Designing a nanobody against a metal-sensitive transcriptional regulator

Target sequence: MPRKGPSTLQERLHRIEGQVRGVEKLLNNSESTEKISVQIQAIISSLESVKIEIIKKQLKEELNRSVESVESLIDKIK

Starting nanobody: QVQLQESGGGLVQAGGSLRLSCAASGRLSGLDLLGWYRQAPGKERELVATIYSDGFTNYADSVRGRFTIARDNAKNTVYLQMNSLNPEDTAVYYCNALRWTRDGDLVGLYWGQGTQVTVSS

The target is a metal-sensitive transcriptional regulator from Candidatus Dojkabacteria, possibly just one domain of it. The site is mostly helical, with one stretch running from R12 to Q19 and another from E34 to I52. At the start, the nanobody's CDR2 lies by target R12, R15, S45 and S46, while CDR3 reaches Q19, K25 and the patch from E34 to A42. Residues are numbered sequentially along each chain, not by an antibody scheme.

All structures and binding changes here are a computer model's predictions, not measurements. Each step mutates the nanobody and compares it with the parent, the best design so far.

Step 1. Binder L109, in CDR3, rests against target E34 and K35. What does L109E do?

Result: It is expected to reduce affinity, and the model finds no reliable pose. Glutamate might pair with K35, but it probably pays for losing a hydrophobic contact and bringing negative charge near E34.

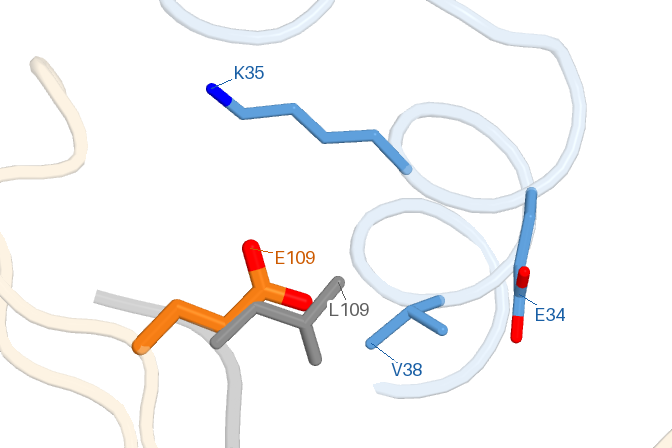
L109E beside target E34, K35 and V38, with the old side chain gray, the new one orange and target residues blue. Each close-up shows one of several predicted models, with close polar atoms joined by dashes; some don't hold up in repeat predictions, and the text doesn't count them.

Step 2. Binder W100, in CDR3, touches target Q19, Q39 and A42 and hydrogen-bonds to Q39. How does W100H compare?

Result: Predicted affinity is about the same, so the parent stays. Histidine keeps the hydrogen bond but not the packing, while binder L106 gains contact with Q39. The full tryptophan ring appears dispensable.

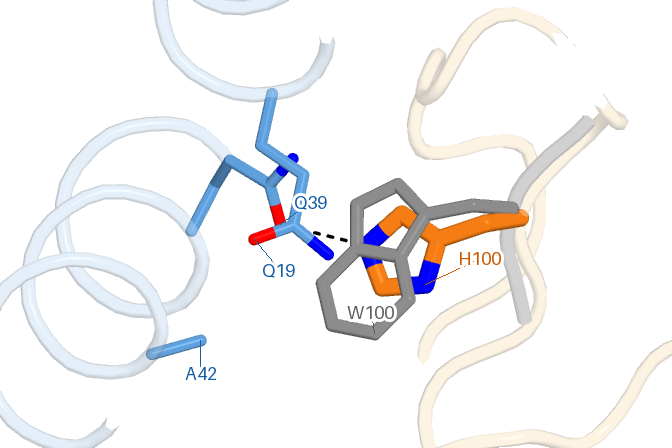
W100H with target Q19, Q39 and A42.

Step 3. Binder L33, in CDR1, sits against target A42. What follows from L33M?

Result: The mutation is predicted to stabilize the complex and is carried forward. Methionine still meets A42, and binder Y52 adds a hydrogen bond to target S45. A flexible hydrophobic chain may settle better over the small alanine.

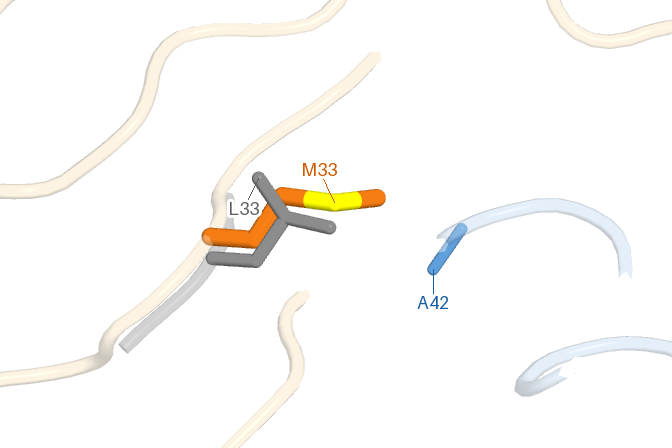
L33M next to target A42.

Step 4. In the new parent, binder L109 contacts target K35 and V38. What is the effect of L109F?

Result: Affinity is expected to fall. Phenylalanine reaches E34 as well, but the backbone of binder G104 loses its hydrogen bond to target Q39. The ring may be nudging CDR3 out of place.

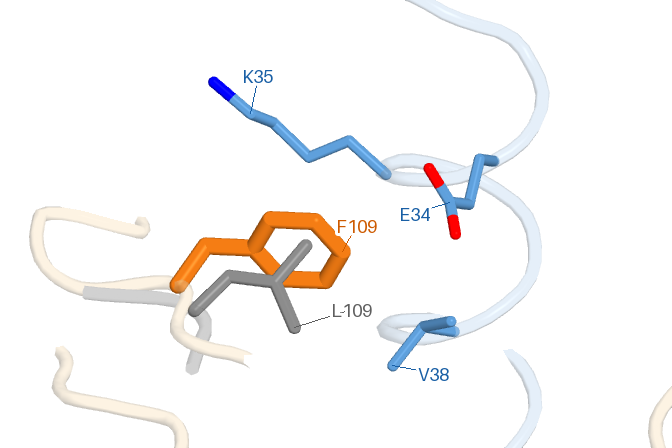
L109F with target E34, K35 and V38.

Step 5. Binder N96, in CDR3, has no lasting target contact, while L109 lies against target K35 and V38. What if N96L accompanies L109F?

Result: The pair is predicted to destabilize the complex. L96 only grazes V38, and F109 keeps the leucine's partners. Binder Y37, Y52 and F56 gain packing, but T50 and Y52 lose hydrogen bonds to target S45. Since L109F is unfavorable alone, this says little about N96L.

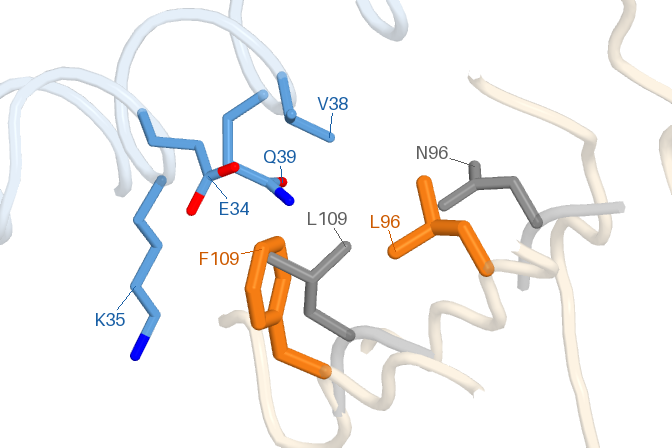
N96L and L109F with target E34, K35, V38 and Q39.

Step 6. Binder L98 and L109 both touch target V38, and L109 also meets K35. How do L98I and L109N fare together?

Result: They are expected to reduce affinity sharply, and no dependable pose emerges. Altering one leucine's shape and making the other polar probably spoils the hydrophobic cover over V38, though their shares cannot be separated.

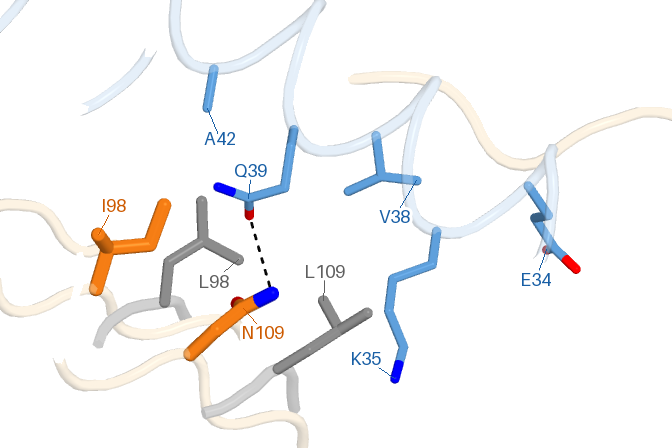
L98I and L109N with target E34, K35, V38, Q39 and A42.

Step 7. Binder N58, in CDR2, hydrogen-bonds to target S45 and E48, and binder D105 forms a salt bridge with target K25. What comes of N58L with D105L?

Result: The complex is predicted to be strongly destabilized, and the model cannot place the binder with confidence. Leucine can make neither kind of polar interaction, so either mutation could be responsible.

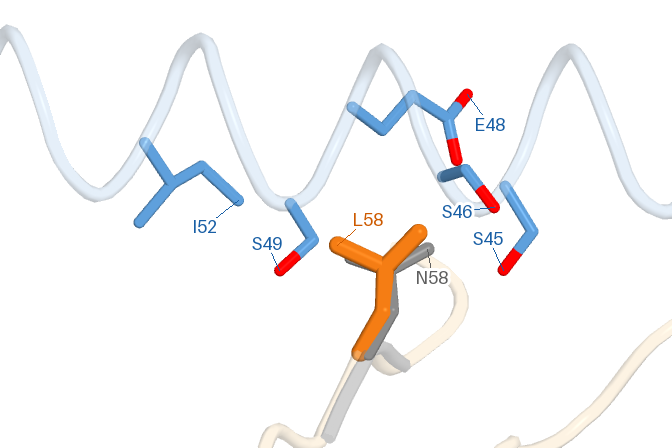
N58L, laid onto the parent's pose, with target S45, S46, E48, S49 and I52.

Step 8. Binder D103 brushes target G18, and L109 contacts target K35 and V38. What do D103T and L109W do?

Result: Together they are expected to reduce affinity. T103 remains marginal and W109 extends to E34, but hydrogen bonds from binder G104 to target Q39 and binder W111 to target E34 disappear. The resemblance to L109F suggests crowding at 109, although D103T may contribute.

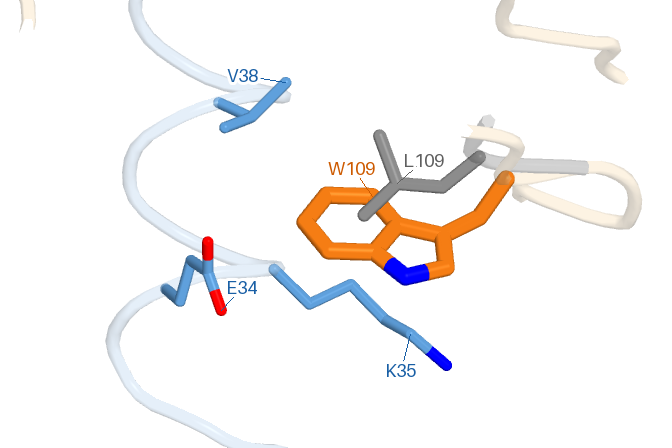
L109W with target E34, K35 and V38.

Step 9. Binder Y52, in CDR2, hydrogen-bonds to target S45 and S46 and leans on S46, while D105 pairs with target K25. What happens with Y52L and D105N?

Result: Expected affinity is essentially unchanged, and the parent is kept. The pose shifts, with L52 against S45 and N105 making no lasting contact. Binder D32 takes over the salt bridge to target R15 from D54, which trades target S7 for S49, and binder F56 leaves target R12. The new contacts seem to offset the lost ones, including the bridge to K25.

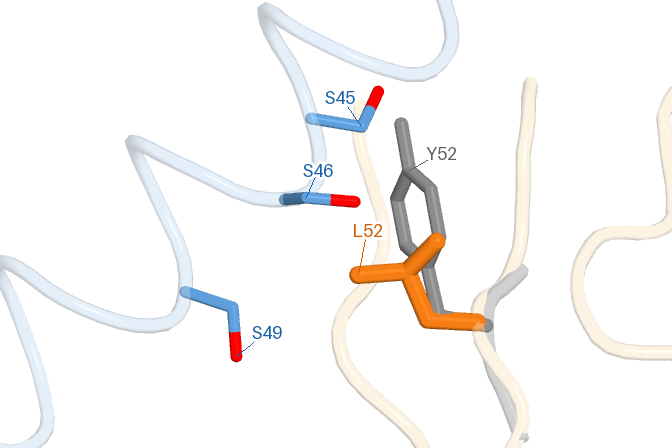
Y52L with target S45, S46 and S49, the old binder laid onto the new pose.

Step 10. Binder Y52 bonds to target S45 and S46, and D103 lightly touches target G18. How about Y52N with D103S?

Result: The complex is predicted to be about as stable as before, so neither is kept. N52 has no persistent contact, S103 still skims G18, and binder G104 loses its bond to target Q39. Binder T50 and N58 close against S45, perhaps compensating for the tyrosine.

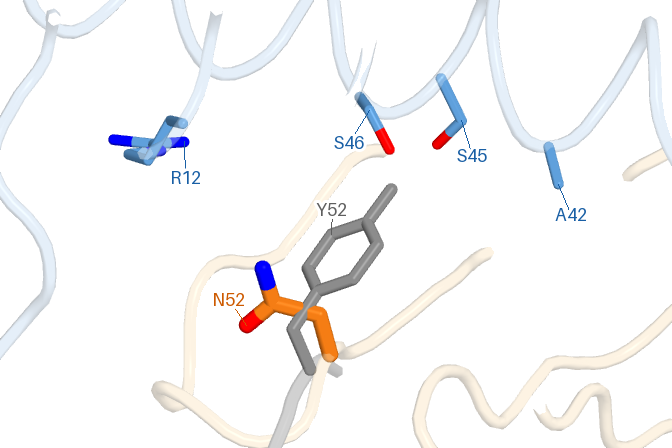
Y52N with target R12, A42, S45 and S46.

Step 11. Binder L98 covers target V38, while W100 meets target Q19, Q39 and A42. What is the effect of L98A with W100Y?

Result: A large drop in affinity is expected. A98 no longer holds V38, while Y100 touches Q19 and hydrogen-bonds to Q39. The pose shifts, giving binder Y37, L47 and F56 new contacts but costing G104 and W111 their hydrogen bonds. Since the smaller histidine is tolerated at 100, the shortened side chain at 98 is the likelier cause.

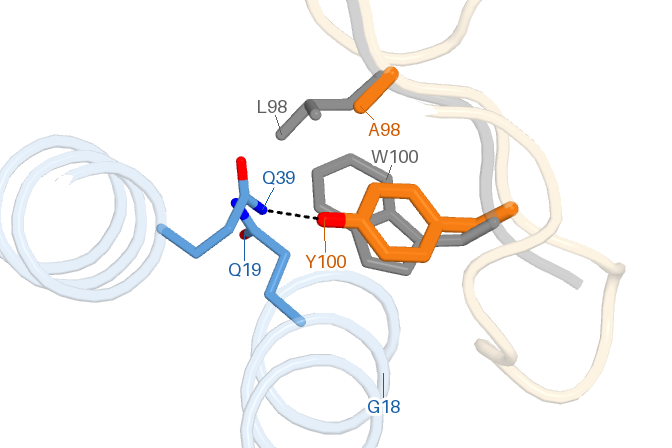
L98A and W100Y with target G18, Q19 and Q39, the old binder laid onto the new pose.

Step 12. Binder Y52 engages target S45 and S46, and W100 spans target Q19, Q39 and A42. What if Y52L and W100Y are combined?

Result: This pair is expected to enhance affinity and joins L33M in the parent. L52 rests on S45, and Y100 on Q19 and A42. The pose shifts much as in step 9, with binder D32 replacing D54 at target R15 and F56 leaving R12. Binder M33 also gains target Q41, and Y37 gains V38. The smaller side chains may let the binder seat better, but neither is tested alone.

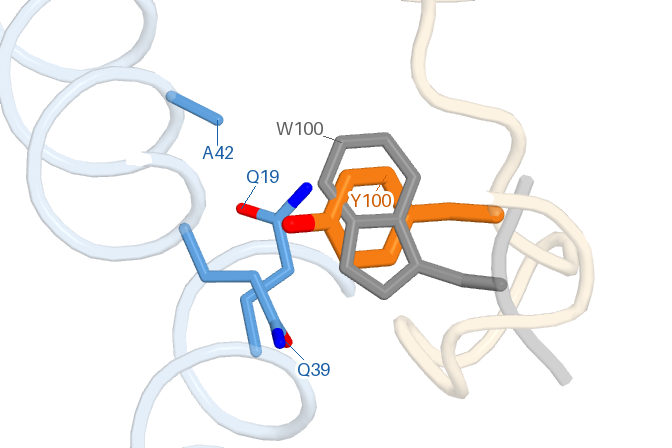
W100Y with target Q19, Q39 and A42.

Step 13. Binder F56 now lies along target E48, S49 and I52, and Y100 touches target Q19 and A42. How do F56L and Y100F fare?

Result: Destabilization of the complex is predicted. L56 keeps E48 and S49 but misses I52, while F100 adds contact with Q39 and a backbone hydrogen bond to target R15. The shorter reach at 56 may be the cost, though the missing hydroxyl at 100 could also matter.

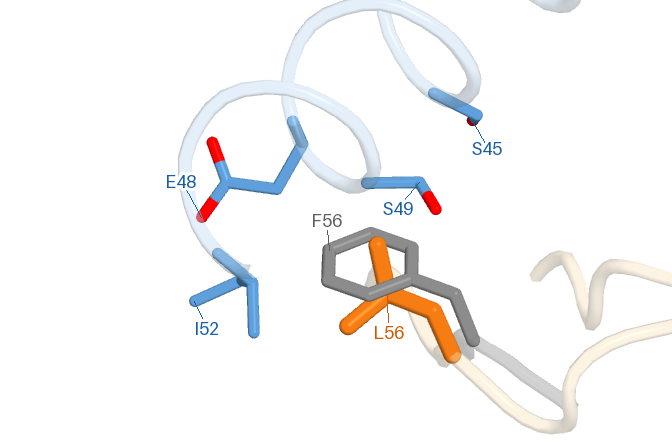
F56L with target S45, E48, S49 and I52.

Step 14. Binder N96 grazes target V38, and binder G104 shares a backbone-to-backbone hydrogen bond with target Q19. What do N96E and G104P bring?

Result: They are expected to reduce affinity greatly, leaving no trustworthy pose. Both are plausible causes: glutamate puts charge beside a hydrophobic residue, and proline restricts the loop and lacks a backbone NH.

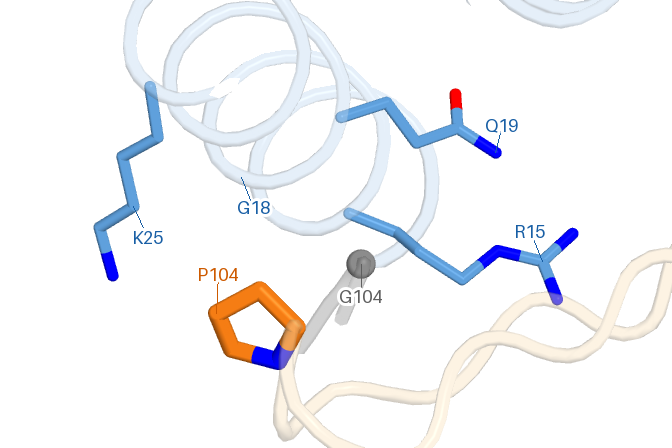
G104P, laid onto the parent's pose, with target R15, G18, Q19 and K25.

Step 15. Binder D32, in CDR1, forms a salt bridge with target R15, and N96 sits at the edge of target V38. What follows from D32N with N96L?

Result: The two are predicted to stabilize the complex and are carried forward. L96 makes firm contact with V38, while N32 only brushes R15. Binder M33 loses target Q41, and Y100 loses A42. Better hydrophobic cover of V38 may outweigh these losses, but the gain belongs to the pair.

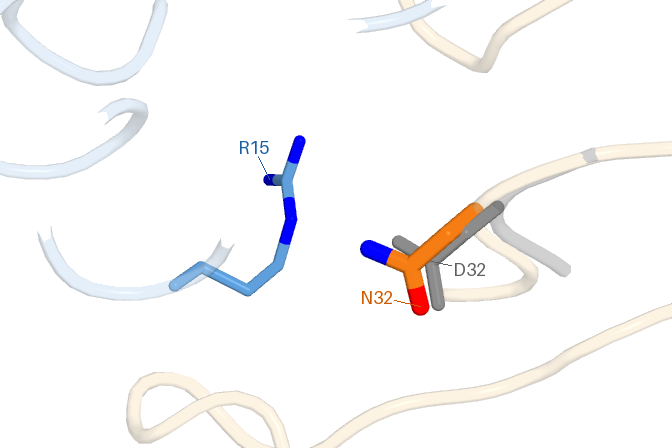
D32N beside target R15.

Step 16. Binder Y100 rests on target Q19, and T101 lightly touches target R15. What is the effect of Y100Q with T101P?

Result: Lower affinity is expected, so the parent stands. Q100 keeps Q19 and hydrogen-bonds to Q39, while P101 has no lasting contact. Binder L52, F56 and L98 gain packing, but L96 leaves target V38, and T50 and D103 lose hydrogen bonds to target S45 and H14. Proline may reshape CDR3, though losing the aromatic ring could contribute.

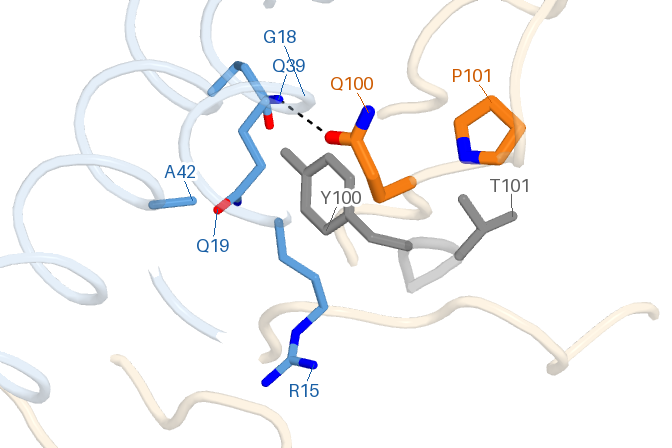
Y100Q and T101P with target R15, G18, Q19, Q39 and A42.

The best design overall comes from step 15 and carries D32N, L33M, Y52L, N96L and W100Y. Its modelled interface is confident, and it is expected to enhance affinity greatly over the start.

Final nanobody: QVQLQESGGGLVQAGGSLRLSCAASGRLSGLNMLGWYRQAPGKERELVATILSDGFTNYADSVRGRFTIARDNAKNTVYLQMNSLNPEDTAVYYCLALRYTRDGDLVGLYWGQGTQVTVSS

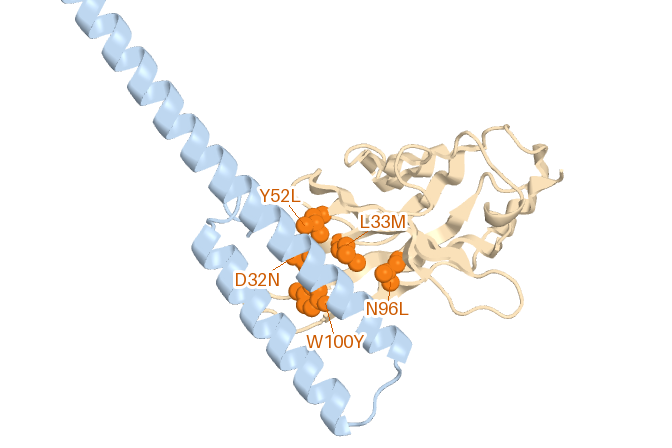
The final complex, with the target pale blue, the binder pale orange and side chains that differ from the start as orange spheres.

For this target, the predictions favor hydrophobic cover along the helix bearing K35, V38 and A42. Binder Y37, L96, L98 and W111 surround V38, M33 meets A42, and L109 lies against K35. Leucine is the preferred residue at 98 and 109, since every variant replacing either is predicted to bind more weakly.

Farther along, the predictions favor binder L52 against target S45, in combination with Y100 against target Q19, and an aromatic F56 over target E48 and S49. Polar contacts border this packing: binder T50 with target S45, N58 with E48, D54 with R12 and S49, R45 with E34, D103 with H14, and the G104 backbone with Q19. The salt bridges to target K25 and R15 appear dispensable.

The predictions argue against charge or bulky rings at binder 109. With less certainty, because these mutations come in pairs, they also disfavor shortening 98 or 56, charge at 96, leucine at 58 or 105, and proline at 101 or 104.